# Side-chain replacements at a nanobody interface with TraR

The starting design was a 121-residue nanobody (VHH) modelled against helices of the conjugal transfer protein TraR from Gammaproteobacteria. All structures and changes in binding described here were computed, not measured.

Target sequence: MNEQLKQQLHLQLQQMLESLLAQIAAQTSDVQVVELDQSRLGRLSRIDALQGQQMELETARRKQHQLQVIEGALLRINSDEYGSCFVCGEDIDLNRLMFDPTVTRCINCS

Starting design: QVQLVESGGGSVQAGGSLRLSCAASGVTGNLRFVGWFRQAPGKQREFVAAILIRIGQPYYADSVKGRFTITRDNAKNTMYLQMDSLKPEDTAVYYCNAMLQGGGGFSRYYWGQGTQVTVSS

Here is the predicted structure of the unmutated complex.
Amino acid sequence: MNEQLKQQLHLQLQQMLESLLAQIAAQTSDVQVVELDQSRLGRLSRIDALQGQQMELETARRKQHQLQVIEGALLRINSDEYGSCFVCGEDIDLNRLMFDPTVTRCINCS
Amino acid sequence: QVQLVESGGGSVQAGGSLRLSCAASGVTGNLRFVGWFRQAPGKQREFVAAILIRIGQPYYADSVKGRFTITRDNAKNTMYLQMDSLKPEDTAVYYCNAMLQGGGGFSRYYWGQGTQVTVSS
């Protein structure tokens, strides 16, 4: 992989990181257990609140995973191993890397 | 149990400097990310600066590059934000944030309660 392409993918990874950090900043609620007072709230309102909690927890898990894969790619980007499939060692197609620079497997090993 | 406590906020004249601190206590997992965010009145919370712990490199929002410096003291579990050449536009509540990978493989984001920074003309 040539140095110009590596630089481009490195900048894309940095932009992905900044975008993820902006998403974290826009998140206004912590993940918390919501205690609902049934005398004030209907049964349906309590179910909706619990579903909202589950959605926020799943969103937090996805962002943690995104951060993890971006971190891994940033650690690899300056190595000779960047762009090689973790499973078979063959080159990962450049179109896959340009679409998602965090991929670690070629299409045949995915 | 994990608590983040910000300090060092205050009022300064434009062009002045402040140093914010964020002390972490109750850390029981691997620290993955530490950062500073801010929220001005009537605006959404925005990213300011961060360190990805394994990489060790700082990352900054464009609006603060060259003026702000994030550092970390591993021995004290404390993160700092040095803010130089402050502008009225930097007026906000500043929050520290950390992501820890805890037991069971889950990660959580923790927020401090914030410290006010006011920059007057």

Numbering is sequential along each chain and follows no antibody scheme. Residues belong to the binder unless identified as the target's.

All three CDRs and part of the framework met the target. In CDR1, R32 formed a salt bridge with target E71, and F33 rested against target L21. Framework residues F37 and F47 covered target A25 and L21, respectively. In CDR2, L52 and Y59 lay against target L17, while R54 and I55 shared a patch formed by target E71, L74 and L75. In CDR3, M99 contacted target L67, S107 met target Q64, and Y109 met target I24.

Each mutant was made from, and compared with, the best design up to that point, termed the current lead.

## CDR3 and the patch around target E71

For S107L+Y109Q, the affinity prediction was an improvement over the starting design. S107 had rested against target Q64, whereas the longer leucine reached target Q68. Q109 only grazed target I24, which the tyrosine had covered, and L52 gained contact with target E71. Leucine may have suited the methylene groups of the target's glutamines, although neither replacement was tested alone. Both were carried forward.

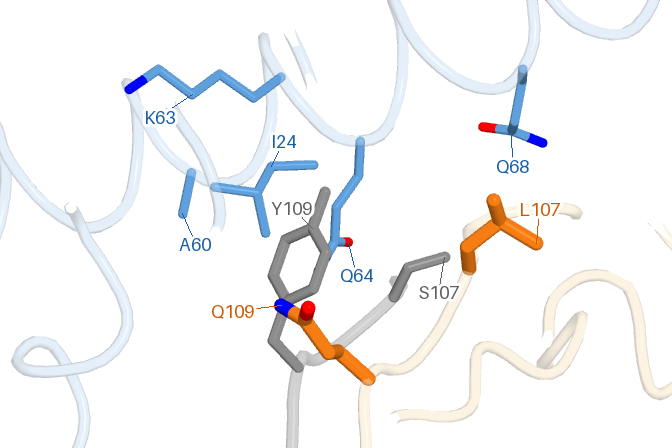
Y109Q and S107L near target I24, Q64 and Q68, with old side chains in gray, new ones in orange and target residues in blue. Throughout, dashed lines are the polar contacts of just the one model drawn; some don't hold up in repeat predictions, and the text doesn't count them.

The binder carrying L52R+R54V was predicted to fall far short of the current lead. L52 had contacted target L17 and E71, and R54 had lain against target L75, but the mutant could not be placed reliably on the target. A long, charged side chain beside target L17 may have been disruptive, as may the shortening at position 54. Neither replacement was kept.

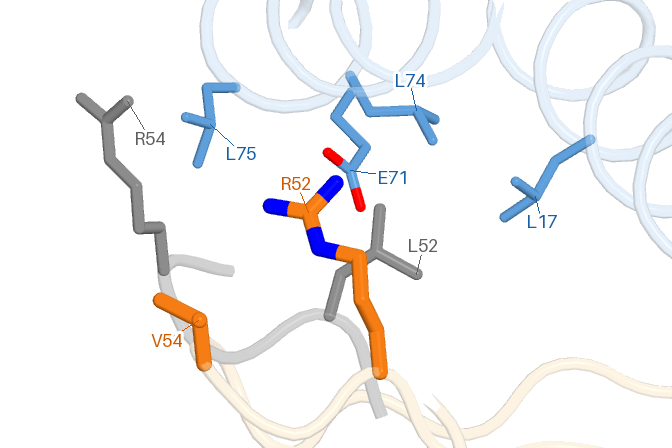
L52R and R54V with target L17, E71, L74 and L75.

With R32I+I55F in place, binding would probably have been compromised. I32 lost the salt bridge to target E71 and only brushed target L67. F55 kept contact with target L75 and met target E71, adding a backbone hydrogen bond there, but left target L74. Y59 also lost contact with target Q14. New hydrogen bonds from Q101 to target Q64 and from W111 to the backbone of target Q27 apparently did not compensate, and the mutant was set aside.

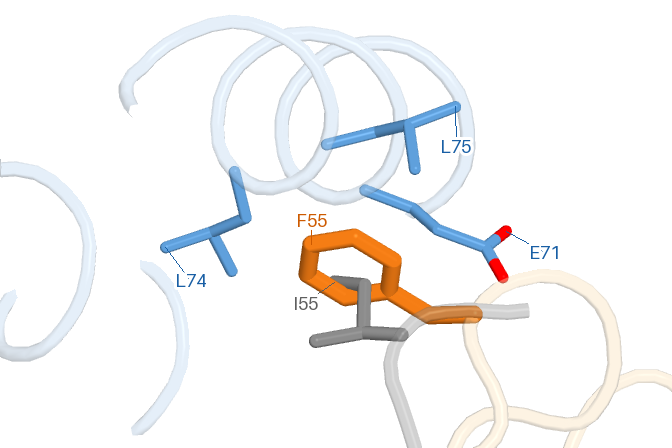
I55F with target E71, L74 and L75.

## Loop positions around the interface

Relative to the current lead, Q57E+R108E was predicted to be the stronger binder. Position 57 exchanged a marginal contact with target Q14 for one with target H10, and position 108 had no stable partner before or after. These contacts did not explain the gain, although the pair made the binder more negative and put a carboxylate near a histidine. Both replacements were retained.

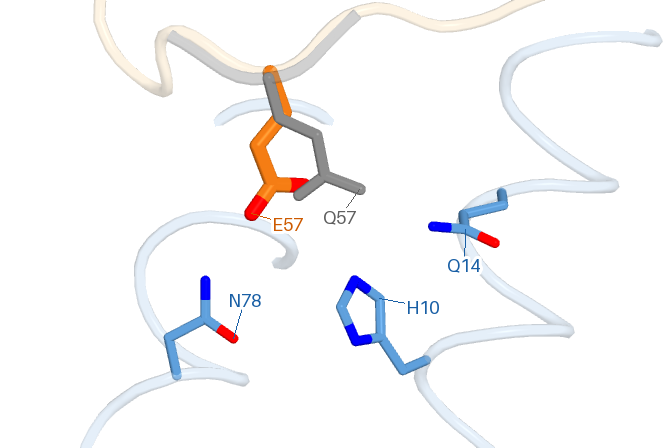
Q57E with target H10, Q14 and N78.

Introducing N30G left predicted binding about steady. Neither residue at this CDR1 position engaged the target consistently, so removing the side chain presumably cost the interface little. The current lead kept N30.

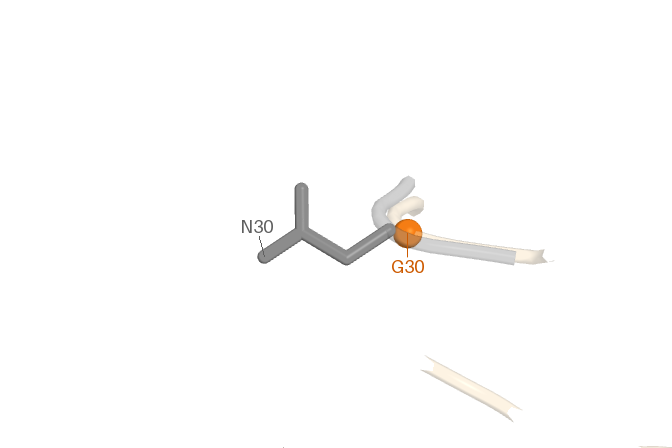
N30G, with no target residue close enough to be drawn.

I55V+G105D was expected to leave the nanobody better able to bind. Valine, one carbon smaller than isoleucine, preserved the hydrophobic contacts with target L74 and L75 but no longer pressed against the acidic target E71. Y59 now reached target L74 as well. D105 kept the hydrogen bond that the glycine backbone had made to target Q68. A neater fit around the leucines was one possible cause, but an effect of the aspartate could not be excluded. Both replacements entered the current lead.

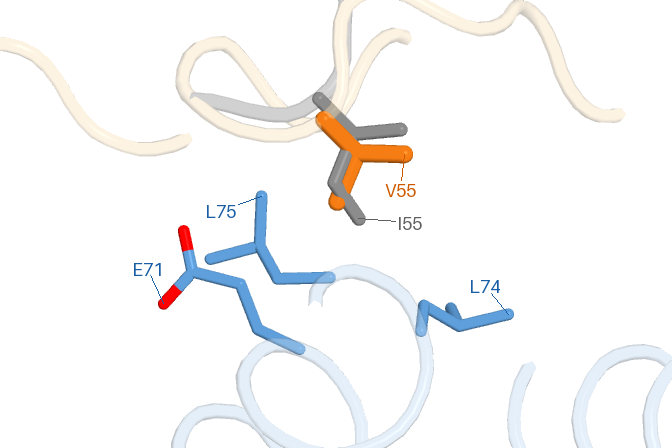
I55V with target E71, L74 and L75.

## CDR1 and CDR3 around target L21 and L67

For M99G+L107T, the affinity prediction was a large decline. Glycine had no side chain to replace the methionine on target L67. T107 hydrogen-bonded to target Q64 but lacked the leucine's contact with target Q68. F33 shifted from target L21 to target L67, L52 left target E71, and D105 lost its backbone bond to target Q68, although E57 gained a hydrogen bond to target N78. The changes suggested that removing so much nonpolar bulk had unsettled the neighboring packing. The mutant was discarded.

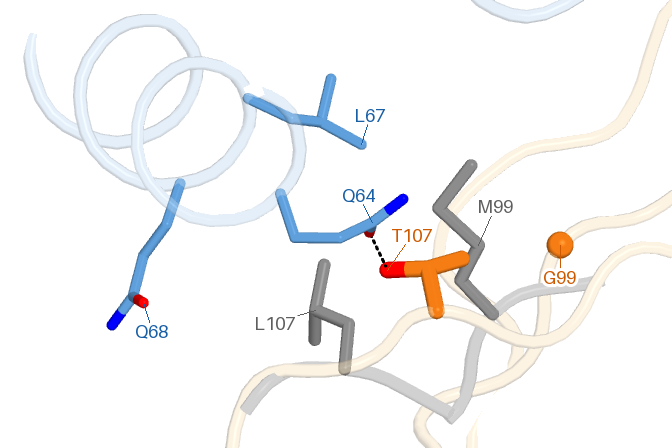
L107T and M99G with target Q64, L67 and Q68.

The binder carrying F33L outperformed the current lead in predicted binding. Leucine rested on target L21, as phenylalanine had. F47 and Y59 gained contact with target E18, and E57 formed a hydrogen bond to target H10, while F106 and W111 lost their packing against target R61 and T28, respectively. The smaller hydrophobic residue may have let the binder settle more closely along the helix bearing target H10, E18 and L21. This gain was attributable to a single replacement, which was carried forward.

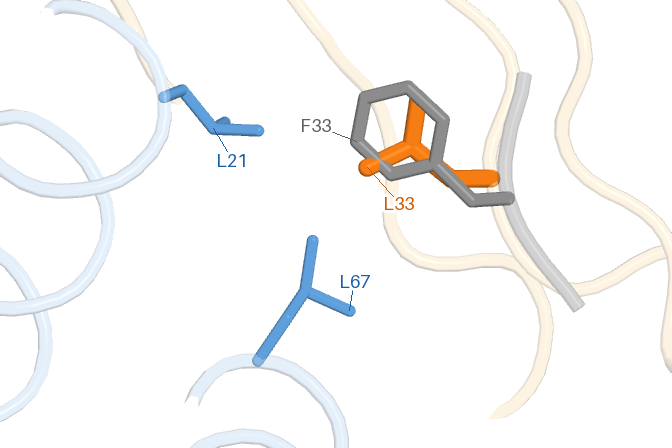
F33L with target L21 and L67.

With G102I in place, binding would probably have been little changed. Like the glycine, I102 found no stable partner, so its added nonpolar surface apparently went unused. Q44 gained contact with target A26 and E57 hydrogen-bonded to target N78, without evident benefit. The replacement was not adopted.

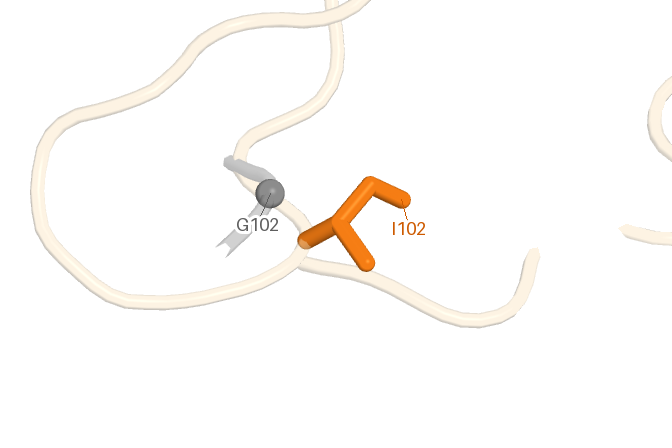
G102I, with no target residue near enough to appear.

Against the current lead, L33E+F106G was predicted to be a much weaker binder. No dependable binding arrangement emerged. L33 had covered target L21, whereas F106 had only skimmed target R61 and Q64. The cost of burying a carboxylate against leucine was a plausible explanation, although glycine might also have loosened CDR3. Both replacements were dropped.

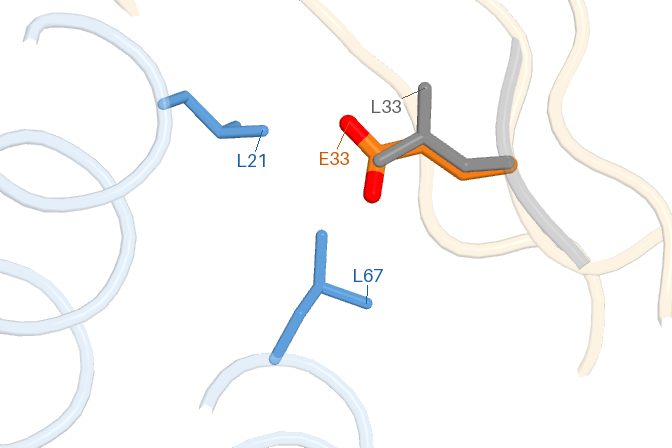
L33E, with the mutant laid onto the earlier design's pose, beside target L21 and L67.

Introducing R32I+M99F gave roughly unchanged binding in the model. I32 gave up the salt bridge and scarcely reached target E71, and R54 lost its packing against the same residue. F99 maintained contact with target L67 and extended to target I24. Either the salt bridge contributed little or the larger aromatic contact offset its loss. The current lead was retained.

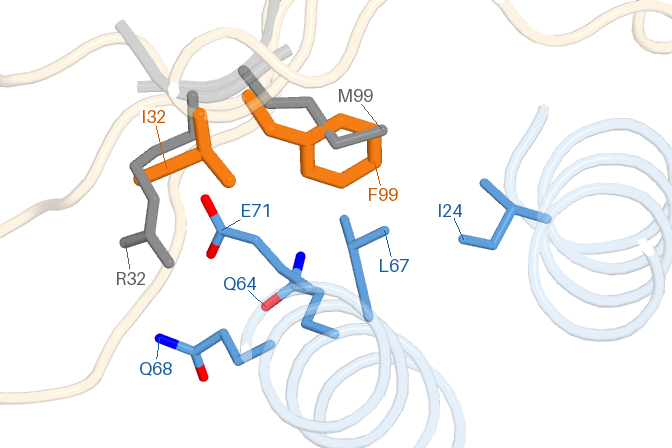
M99F and R32I with target I24, Q64, L67, Q68 and E71.

R32I+V34L was expected to leave the nanobody about as able to bind as the current lead. The salt bridge again disappeared, leaving I32 in glancing contact with target L67 and E71, while position 34 had no consistent partner in either form. R54 lost its packing against target E71, and D105 and L107 lost their contacts with target Q68. New hydrogen bonds joined E57 to target N78 and Q101 to target Q68. The R32 salt bridge thus appeared dispensable in this background, but neither replacement was kept.

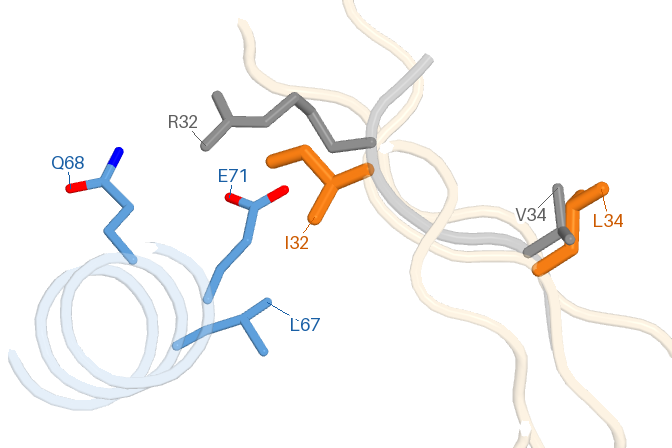
R32I and V34L with target L67, Q68 and E71.

## The CDR2 and CDR3 loops

For P58S+G104P, the affinity prediction showed no clear departure from the current lead. Serine lost the proline's faint contact with target Q14, and P104 just reached target Q68, where glycine had made no regular contact. E57 gained a hydrogen bond to target N78. These peripheral sites seemed to tolerate the paired changes in backbone flexibility. The mutant was not advanced.

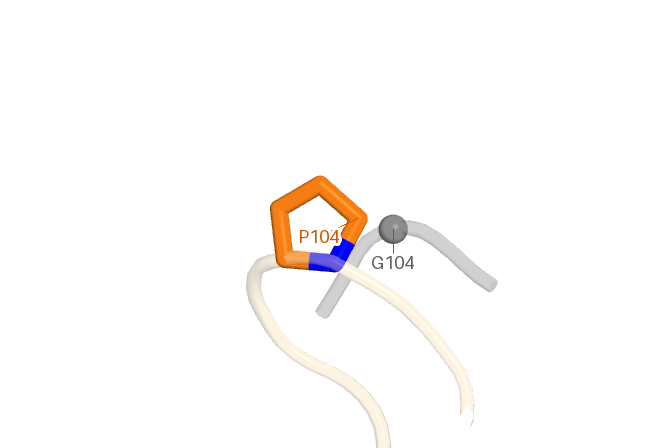
G104P, with no target residue within drawing distance.

The binder carrying M99F alone roughly matched the current lead in computed binding. The ring kept the methionine's contact with target L67 and added target I24 and Q64. However, Y59 and the Y60 backbone lost their contacts with target E18, and the L107 backbone lost its hydrogen bond to target Q64. Local gains may have been balanced by these losses. The similar result for R32I+M99F also suggested that R32I had cost little there. M99 was retained.

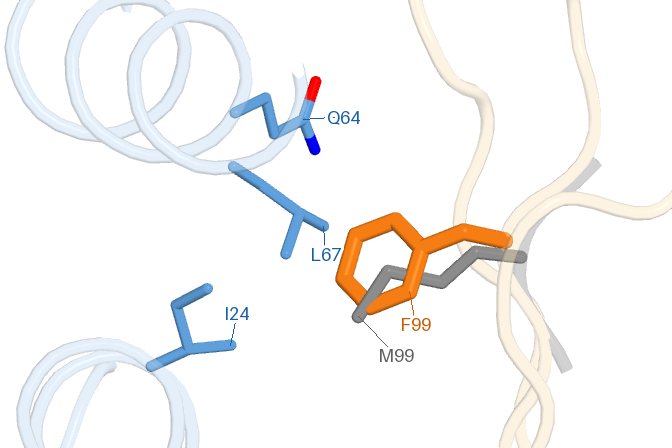
M99F with target I24, Q64 and L67.

## CDR2 across the target helices

With R32P+Y59T in place, binding would probably have been impaired. P32 made no lasting contact in place of the salt bridge to target E71. Y59 had spanned the helices, touching target Q14, L17, E18 and L74. Threonine hydrogen-bonded to target Q14 and still met target L17 and E18, but fell short of target L74. Y60 lost its backbone bond to target E18, while E57 gained bonds to target Q14 and N78 and M99 reached target I24. The shorter reach at position 59, a proline constraint on CDR1, or both could have been responsible. The pair was rejected.

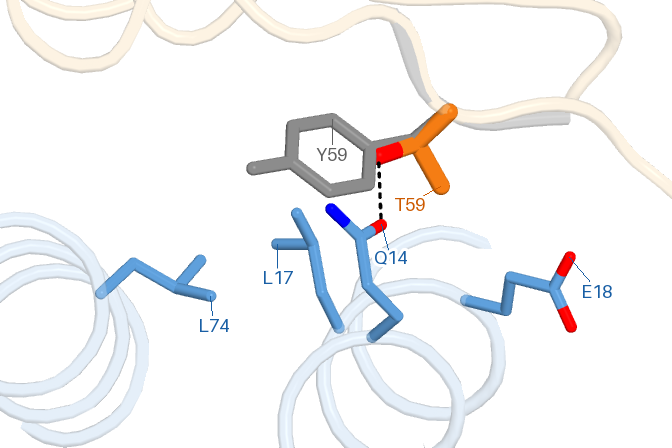
Y59T with target Q14, L17, E18 and L74.

Compared with the current lead, R54G+Y59R was predicted to bind far more weakly. R54 had lain along target E71 and L75 and formed a salt bridge with the glutamate, whereas glycine hardly touched either. R59 kept contact with target Q14 and L17 but not with target E18 or L74. L33 separated from target L21, F47 from target E18, and E57 from target H10, although M99 gained target I24. Together, the replacements appeared to loosen the hold on both helices, and neither was retained.

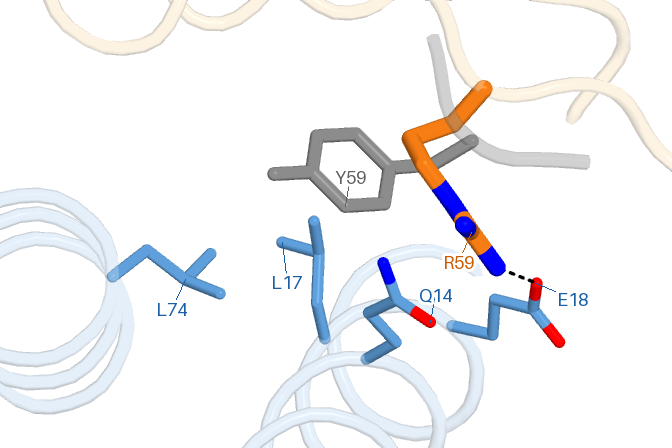
Y59R with target Q14, L17, E18 and L74.

Introducing R54H+F106I gave looser predicted binding. Histidine, shorter than arginine and mostly uncharged, formed no salt bridge and only grazed target E71 and L75. Position 106 traded marginal contacts with target R61 and Q64 for one with target Q68, and E57 gained a hydrogen bond to target N78. The loss at position 54 was the likelier cause, though it was not isolated. The current lead was unchanged.

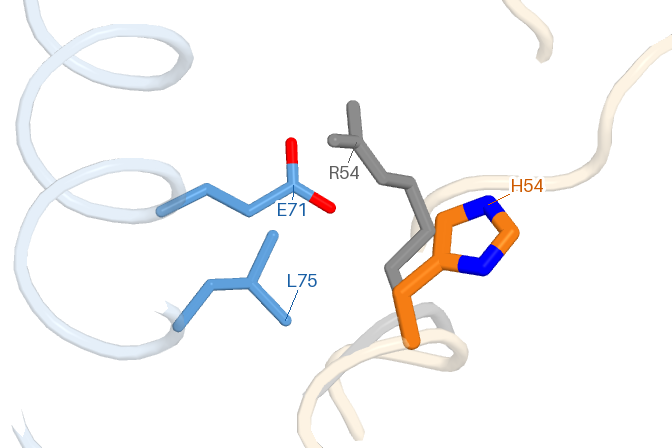
R54H with target E71 and L75.

R54N+E57H was expected to leave the nanobody much less able to bind. N54 touched and hydrogen-bonded to target E71, but supplied neither the charge pairing nor the contact with target L75. H57 lost the hydrogen bond to target H10 and merely brushed target N78. Y59 and the Y60 backbone also disengaged from target E18. Weakening polar contacts on both helices at once may have accounted for the size of the decline. The mutant was discarded.

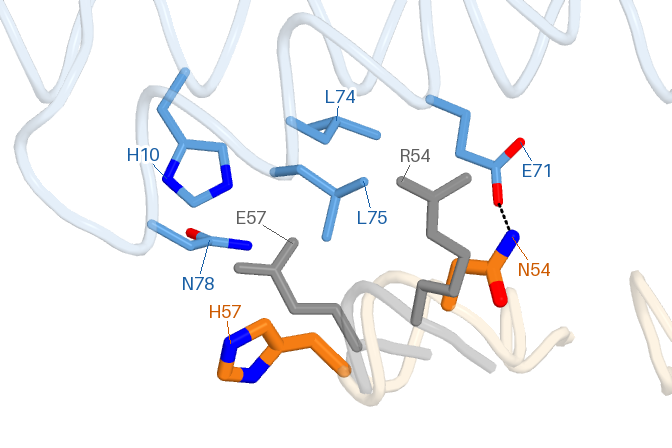
R54N and E57H with target H10, E71, L74, L75 and N78.

For V55I+E57D, the affinity prediction was a decline from the current lead. Isoleucine contacted target L74 and L75 as valine had, but aspartate, one methylene shorter than glutamate, no longer reached target H10. L52 lost contact with target E71, as did Y59 and the Y60 backbone with target E18. Since charge was conserved, the result pointed to insufficient reach at position 57, excess bulk at position 55, or both. Neither replacement was kept.

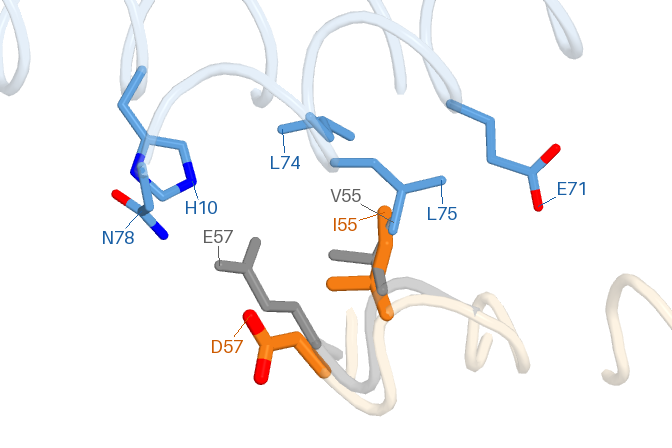
V55I and E57D with target H10, E71, L74, L75 and N78.

## The interface as a whole

The best design overall was the current lead established by F33L, which carried F33L+I55V+Q57E+G105D+S107L+R108E+Y109Q. It was predicted to bind far better than the starting design, and its interface was modelled with confidence.

Final design: QVQLVESGGGSVQAGGSLRLSCAASGVTGNLRLVGWFRQAPGKQREFVAAILIRVGEPYYADSVKGRFTITRDNAKNTMYLQMDSLKPEDTAVYYCNAMLQGGGDFLEQYWGQGTQVTVSS

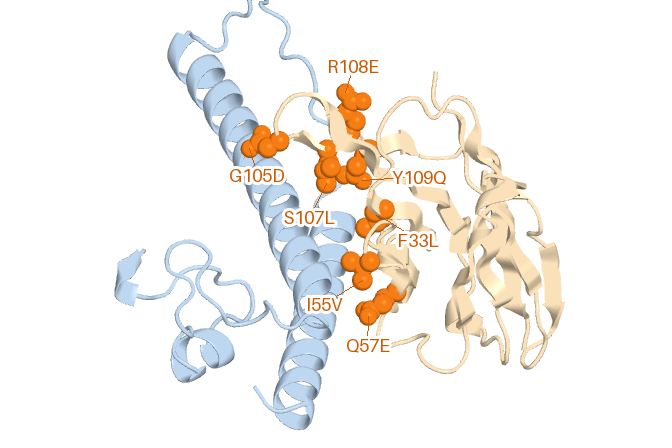
The whole final complex, with the target in pale blue, the binder in pale orange and side chains that differ from the start as orange spheres.

The predictions favored closely fitted hydrophobic side chains over the target's nonpolar surface: L33 and F47 on target L21, F37 on target A25, L52 on target L17, V55 on target L74 and L75, and M99 on target L67. More bulk was not necessarily helpful. Leucine was preferred to phenylalanine at position 33, phenylalanine merely equalled methionine at position 99, and valine featured in the better design in each comparison at position 55, always alongside another change.

Around these contacts, the favored side chains had long reach. R54 combined packing on target L75 with a salt bridge to target E71, E57 hydrogen-bonded to target H10, and Y59 bridged the helices. Target E18 engaged the Y60 backbone and formed a salt bridge with K65, although the like-charged D62 lay close by. In CDR3, L107 rested against target Q68, and the backbones of D105 and L107 bonded to target Q68 and Q64, respectively. The R32 salt bridge seemed less important, and replacements at positions 30, 34, 58, 102 and 104 made little difference.

The predictions disfavored mutants that placed charge at hydrophobic positions 33 or 52, removed the side chain at position 99, shortened R54, or replaced E57 or Y59. Because each of these changes came with a second replacement, they are best treated as inferred risks to avoid.